This site on the Capripoxvirus IL-18 binding protein poses a mixed chemical problem. Aromatic and aliphatic side chains lie among charged ones, so a minibinder has to cover hydrophobic surface while accommodating the charges beside it.

Target sequence: MISFKKVVICLTLFTTFYVVYSKCAKKRDLVIYFPHKEGENVLLQCKGYSHHSNYAYVYWLIGNNNSFVEFMNGDIYKERMYFNKKPLKCGKEPRSDLIIKNVTEEIKNTNLTCVLMDLEEPIKKTLILNDIWNCLNNTCEHKNGISEKKVSESESKNVIE

Starting binder: MSKEEKEKEKIRLEQLKSIRYVFENLDKILEKRTLKQRIEWLKFMLLHIERQYHRAEEVGDEEIEKELKDLYEKTKKVLEEVIEEEKKQ

Co-folded model of the target and the binder:
């Protein structure tokens, strides 16, 4: 799906300084990378950035019921989670890959949601594969005056914000 | 255990460690949040505790099952208290 965005909030900075020292210049963010070509096997990479190094998760939810991937049919849906091995200067970059095998038309119309859960408000991004692929095939250049930057594709990865 | 199962187990234990950290610091984590923000955050925390409970149950880790059930109930009590406090405002 579809897309991935502030000034250091004075109160947040003050609290971070007070408890766990860190002033992170980069904004909290959640970005989904997806293949630019439709296929029967799909890899979706969801990468988060959190200011918090002790509690930050990225994970996928499937369908309207928001089911965790491990509760789905494991022959079709798999999730691979990653953690940074190298310490970051500030924060943490959790990642979760959603792997879907034998993508059917039903799956193409299923909500796929990635969530960044940390010590702040969760960030959620939802996509539907058919919406993405129909948009890329038709080039959503006129869809809302926001052209290809917001629903992008290239090579093997695209960004949804 | 296979290589895949070992990696899955490492992730489970790392996420459990994070849940324990949060619970030990819950008051500090919630302190600067509004009551509505605390409620939403705690609801997500309960989901993560539940997810970890199911993972512990899947591998038969009864000691962790008991710990997570206890943490779930304690977190649920905090959520109920915050909800009640919000109603008074």
């Amino acid at each position: 799906m579809i897309s991935f965005k502030k000034v250091v909030i004075c109160l947040t900075l003050f609290t971070t300084f007070y408890v766990v020292y860190s002033k992170c210049a980069k904004k909290r963010d959640l970005v989904i990378y997806f293949p630019h070509k439709e296929g029967e096997n799909v890899l979706l990479q969801c990468k988060g950035y959190s200011h918090h190094s002790n509690y930050a998760y990225v994970y996928w939810l499937i369908g309207n019921n928001n089911s965790f991937v491990e509760f789905m049919n494991g022959d079709i849906y798999k999730e691979r989670m990653y953690f940074n091995k190298k310490p970051l200067k500030c924060g943490k970059e959790p990642r979760s890959d959603l792997i879907i095998k034998n993508v059917t038309e039903e799956i193409k119309n299923t909500n796929l949601t990635c969530v960044l859960m940390d010590l702040e408000e969760p960030i959620k991004k939802t996509l539907i594969l058919n919406d993405i692929w129909n948009c890329l095939n038709n080039t959503c250049e006129h869809k809302n005056g926001i052209s290809e930057k917001k629903v992008s594709e290239s090579e093997s990865k695209n960004v949804i914000e | 255990m296979s290589k895949e199962e070992k990696e899955k187990e490492k992730i489970r234990l790392e996420q459990l460690k994070s849940i324990r950290y949060v619970f030990e610091n819950l008051d500090k984590i919630l302190e600067k949040r509004t009551l509505k923000q605390r409620i939403e955050w705690l609801k997500f925390m309960l989901l993560h505790i539940e997810r970890q409970y199911h993972r512990a149950e899947e591998v038969g880790d009864e000691e962790i099952e008991k710990e997570l059930k206890d943490l779930y109930e304690k977190t649920k009590k905090v959520l109920e208290e915050v909800i009640e406090e919000e109603k008074k405002q």

All structures and binding effects here are computed, not measured. Each round changes the binder and compares the variant with the parent sequence, the best design up to that point.

## Round 1: Positions 11 and 22

With arginine in place of Ile11 and serine in place of Val22, is binding tightened or loosened?

Prediction: Loosened, by the look of it. In the parent, these helix 1 residues make hydrophobic contacts, Ile11 with target Met81 and Phe83, and Val22 with target Tyr55. Polar replacements plausibly suit those surfaces poorly, but the variant cannot be placed reliably on the target. The parent stays.

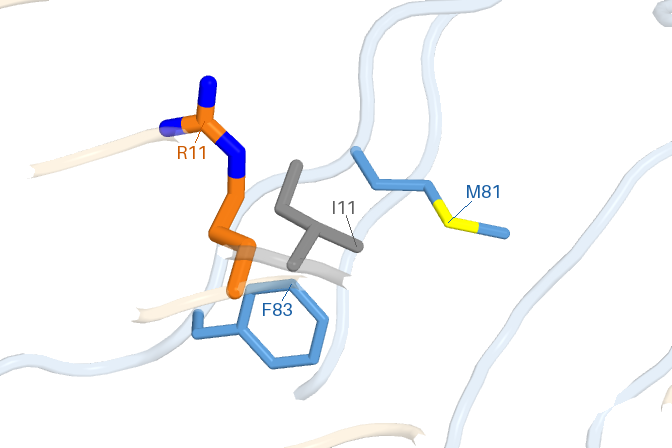
Arginine (orange) in place of Ile11 (gray), with target Met81 and Phe83 (blue). These views use one predicted model apiece and draw its polar contacts as dashes; the text counts only contacts that most of the models share.

## Round 2: Position 47

Is methionine in place of Leu47 an improvement over the parent sequence?

Prediction: No, it is on par. On helix 2, leucine only grazes target Phe68, while methionine rests against both Leu61 and Phe68. Binder Ile11 loses target Met81, however, perhaps offsetting the gain. The change is set aside.

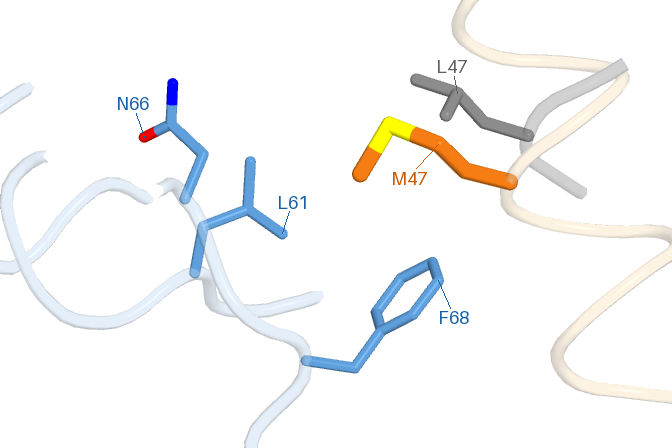
Methionine in place of Leu47, with target Leu61, Asn66 and Phe68.

## Round 3: Position 15

Is glycine in place of Gln15 likely to hurt the interaction?

Prediction: No, it probably stays the same. Helix 1 gives up packing and a backbone hydrogen bond with target Tyr57, and binder Arg51 loses its salt bridge to target Glu79. These contacts seem dispensable here, but the parent is retained.

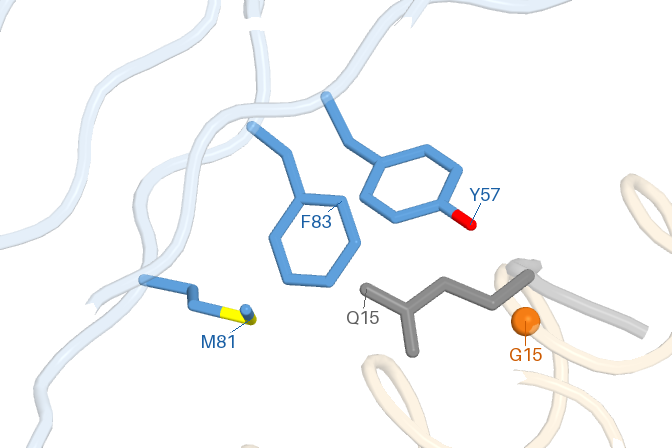
Glycine in place of Gln15, with target Tyr57, Met81 and Phe83.

## Round 4: Positions 45 and 47

How does isoleucine in place of both Met45 and Leu47 stack up against the parent?

Prediction: Behind it. Met45 originally brushes target Tyr55 and Met117, and Leu47 brushes target Phe68. Isoleucine branches near the backbone and may suit helix 2 less well, though the modelled complex is too uncertain to tell. Neither change is kept.

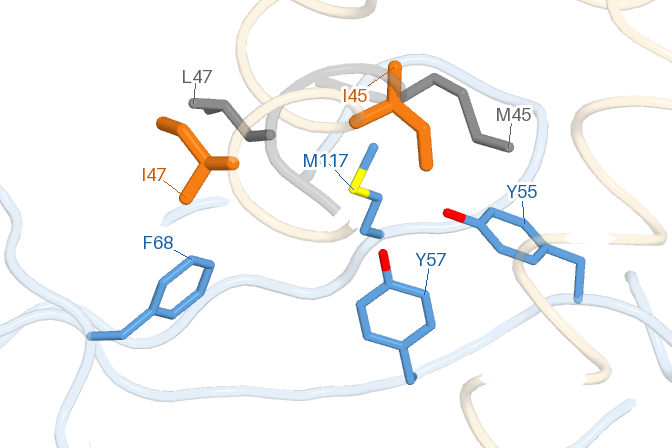
Isoleucine in place of Met45 and Leu47, with target Tyr55, Tyr57, Phe68 and Met117.

## Round 5: Positions 11 and 47

Do alanine in place of Ile11 and phenylalanine in place of Leu47 give the target a stronger partner?

Prediction: No, a weaker one. Alanine may be too short to reach target Met81 and Phe83, or phenylalanine may crowd target Phe68. No dependable binding arrangement emerges to test either idea, and the parent stands.

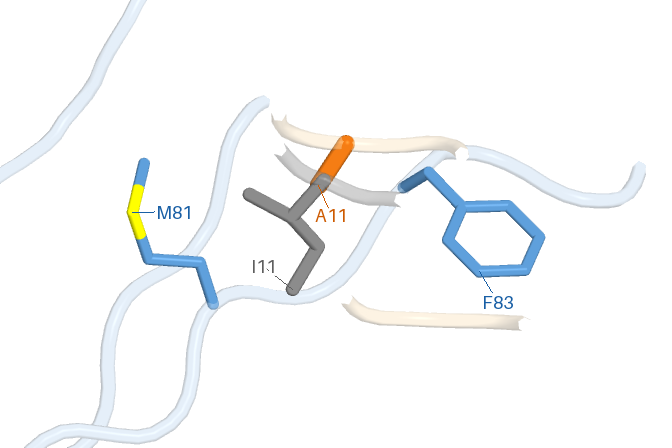
Alanine in place of Ile11, with target Met81 and Phe83.

## Round 6: Positions 10 and 33

With glutamate in place of Lys10 and lysine in place of Arg33, is binding tightened or loosened?

Prediction: Greatly tightened, and both changes carry forward. In the binder's loop, Lys33 preserves the hydrogen bond to the backbone of target Leu119 and trades packing against Glu120 for a salt bridge with Glu121. Binder Met45 also settles against target Tyr55. Position 10, on helix 1, shows no persistent contact before or after. The new charge pair may help, but neither change is tested alone.

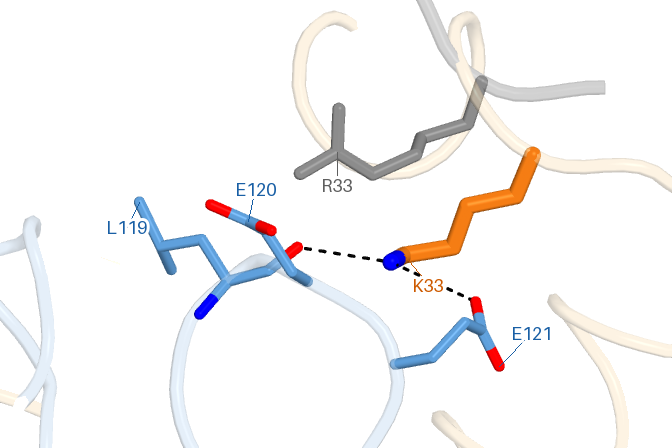
Lysine in place of Arg33, with target Leu119, Glu120 and Glu121.

## Round 7: Position 47

Is methionine in place of Leu47 an improvement over this parent sequence?

Prediction: Yes, an improvement, and it is kept. Leucine contacts target Phe68, and the longer, flexible methionine adds Leu61. Unlike in round 2, nothing is lost elsewhere, which may explain the different result.

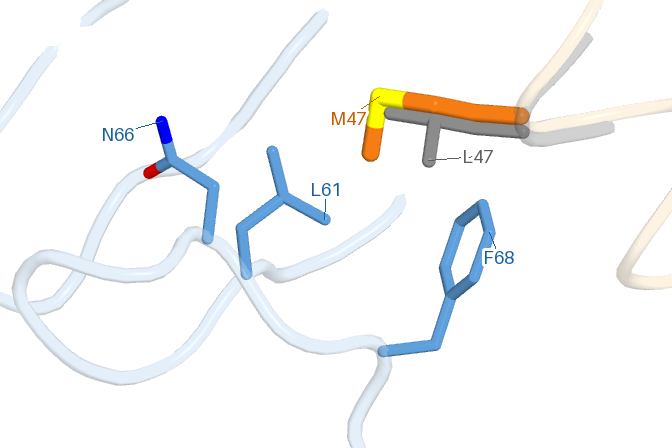
Methionine in place of Leu47, with target Leu61, Asn66 and Phe68.

## Round 8: Positions 18 and 51

Are glycine in place of Ser18 and lysine in place of Arg51 likely to hurt binding?

Prediction: No, they should actually help, and both join the parent. Lys51, on helix 2, maintains the salt bridges to target Glu70 and Glu79. Gly18, on helix 1, gives up a hydrogen bond to the backbone of target Asn54 and close packing with Tyr55 and Tyr57. Binder Met45 gains target Met117, but the contacts do not clearly explain the benefit.

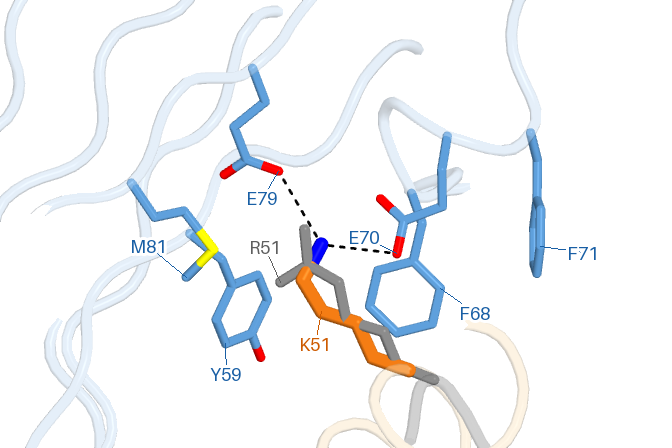
Lysine in place of Arg51, with target Phe68, Glu70 and Glu79.

## Round 9: Positions 41 and 48

How does a variant with isoleucine in place of Trp41 and tryptophan in place of His48 compare with the parent?

Prediction: Far behind it. Trp41 lies against target Met117 and Leu119 and hydrogen bonds to the Asp118 backbone, whereas isoleucine holds no lasting contact. Trp48 reaches target Met81 but loses histidine's hydrogen bond and packing with Tyr55. Either helix 2 change could be costly, and both are dropped.

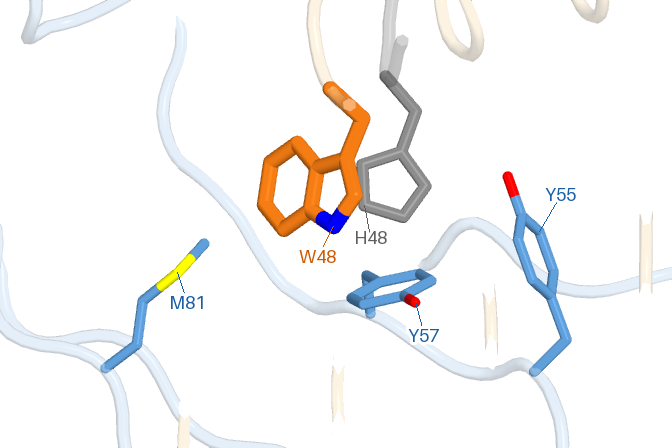
Tryptophan in place of His48, with target Tyr55, Tyr57 and Met81.

## Round 10: Positions 15, 45 and 51

Do glycine in place of Gln15, phenylalanine in place of Met45 and arginine in place of Lys51 make a stronger partner?

Prediction: Yes, a stronger one, which becomes the parent. Arg51 keeps its salt bridges and adds target Met81. Phe45 retains target Tyr55 but loses Met117, and Gly15 only skims target Tyr57. Binder Trp41 gains target Tyr55 and a hydrogen bond to the Glu120 backbone, while binder Glu50 meets target Phe71. The benefit may come from this overall resettling.

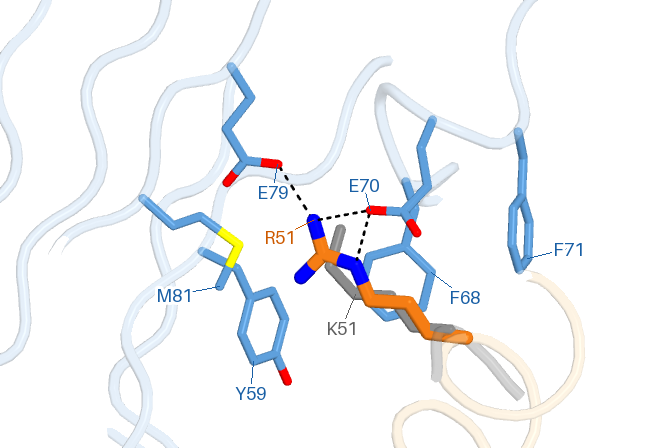
Arginine in place of Lys51, with target Phe68, Glu70, Glu79 and Met81.

## Round 11: Positions 37 and 50

With isoleucine in place of Gln37 and leucine in place of Glu50, is binding tightened or loosened?

Prediction: Seemingly neither, so the parent stays. On helix 2, Ile37 still meets target Glu121, while Leu50 lets go of target Phe71. The salt bridge from binder Lys33 to target Glu121 also disappears, which cautions against crediting it alone for round 6.

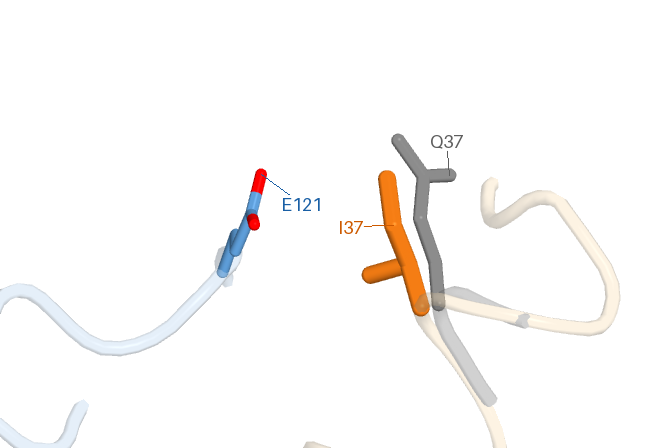
Isoleucine in place of Gln37, with target Glu121.

## Round 12: Positions 14, 19 and 47

Do methionine in place of Glu14, lysine in place of Ile19 and leucine in place of Met47 improve on the parent?

Prediction: No, they are a large step backward and are discarded. On helix 1, Met14 forfeits a salt bridge to target Lys92, while position 19 remains at the fringe of target Tyr55. Leu47 loses target Leu61, undoing round 7. The lost charge pairing and packing may both contribute.

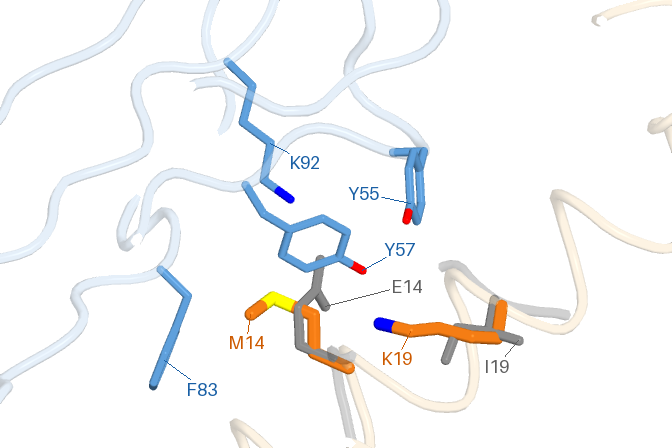
Methionine in place of Glu14 and lysine in place of Ile19, with target Tyr55, Tyr57, Phe83 and Lys92.

## Round 13: Positions 21 and 50

Are phenylalanine in place of Tyr21 and aspartate in place of Glu50 likely to hurt?

Prediction: No, binding probably stays the same. Phe21, on helix 1, still leans on target Asn54, suggesting the hydroxyl is unnecessary. The shorter Asp50 scarcely reaches target Phe71, at no apparent cost. The parent is unchanged.

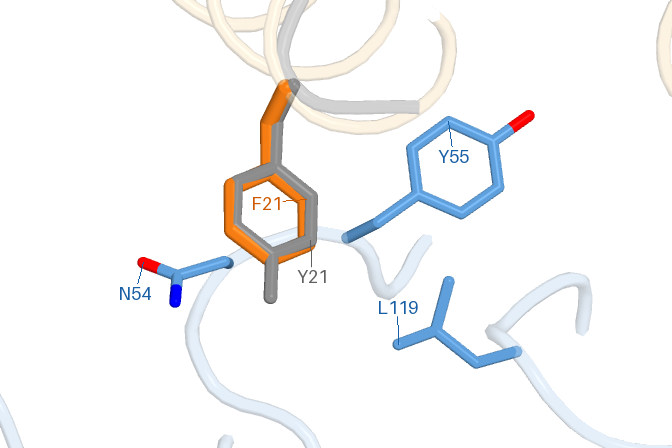
Phenylalanine in place of Tyr21, with target Asn54, Tyr55 and Leu119.

## Round 14: Positions 22 and 55

How do methionine in place of Val22 and phenylalanine in place of Arg55 stack up against the parent?

Prediction: Behind it, so neither is adopted. Met22 contacts target Tyr57 and Leu119 instead of Tyr55, and binder Trp41 and Phe45 also lose that tyrosine. On helix 2, Phe55 touches target Glu70 but cannot form arginine's salt bridge. Disturbed packing, the missing charge or both may be responsible.

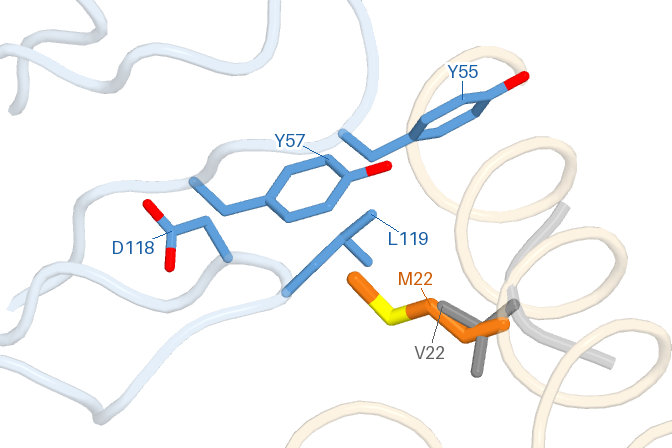
Methionine in place of Val22, with target Tyr55, Tyr57, Asp118 and Leu119.

## Round 15: Positions 7, 44 and 55

Do aspartate in place of Glu7, tryptophan in place of Phe44 and lysine in place of Arg55 give the target a stronger partner?

Prediction: No, an equivalent one, and the parent remains. The larger Trp44 adds target Leu61 to its helix 2 contacts, but Asp7 on helix 1 loses the salt bridge to target Arg80, and Lys55 the one to target Glu70. These effects may cancel.

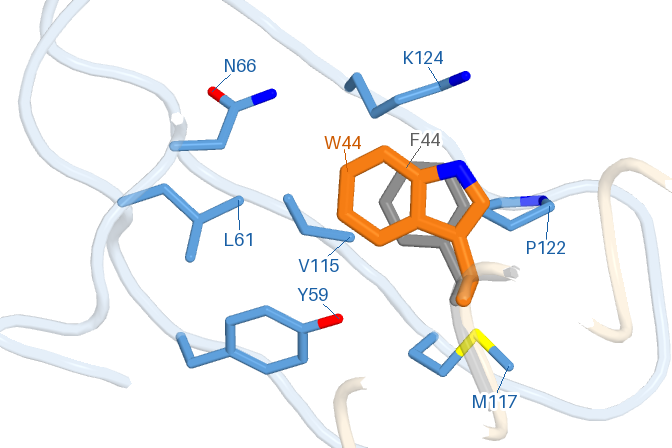
Tryptophan in place of Phe44, with target Leu61, Val115, Met117, Pro122 and Lys124.

## What this target asks of a binder

The round 10 design ranks best, with predicted binding far better than at the start. It carries Glu10, Gly15, Gly18, Lys33, Phe45 and Met47, with Arg51 restored.

Final sequence: MSKEEKEKEEIRLEGLKGIRYVFENLDKILEKKTLKQRIEWLKFFLMHIERQYHRAEEVGDEEIEKELKDLYEKTKKVLEEVIEEEKKQ

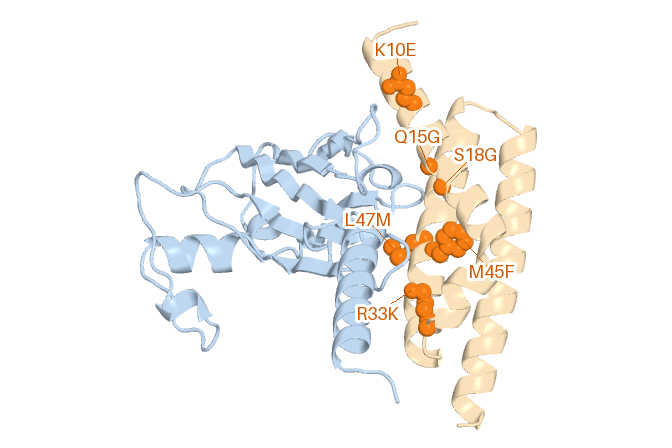
The whole final complex, with the target pale blue, the binder pale orange and side chains that differ from the start as orange spheres.

The predictions favor a largely aromatic, hydrophobic face on binder helix 2. Trp41 covers target Tyr55, Met117 and Leu119 and hydrogen bonds to the adjoining backbone. Phe44 covers target Val115, Met117 and Pro122, Phe45 and His48 engage target Tyr55, and flexible Met47 spans target Leu61 and Phe68. On helix 1, they favor branched hydrophobic residues, with Ile11 against target Met81 and Val22 against target Tyr55.

Around this core, they favor complementary charges. Binder Glu7, Glu10 and Glu14 pair with target Arg80, Lys85 and Lys92 respectively in the final model. Lys33 faces target Glu121, arginine or lysine at 51 meets target Glu70 and Glu79, and Arg55 also pairs with target Glu70.

Binder positions 15, 21, 37 and 50 appear to tolerate the replacements tried. The predictions discourage replacing Trp41 and His48 together, making positions 11 and 22 polar, or putting isoleucine at both 45 and 47. Shrinking Ile11, enlarging Val22, placing phenylalanine at 47 and removing the charge at 14 or 55 also look risky, although each is seen only alongside other changes.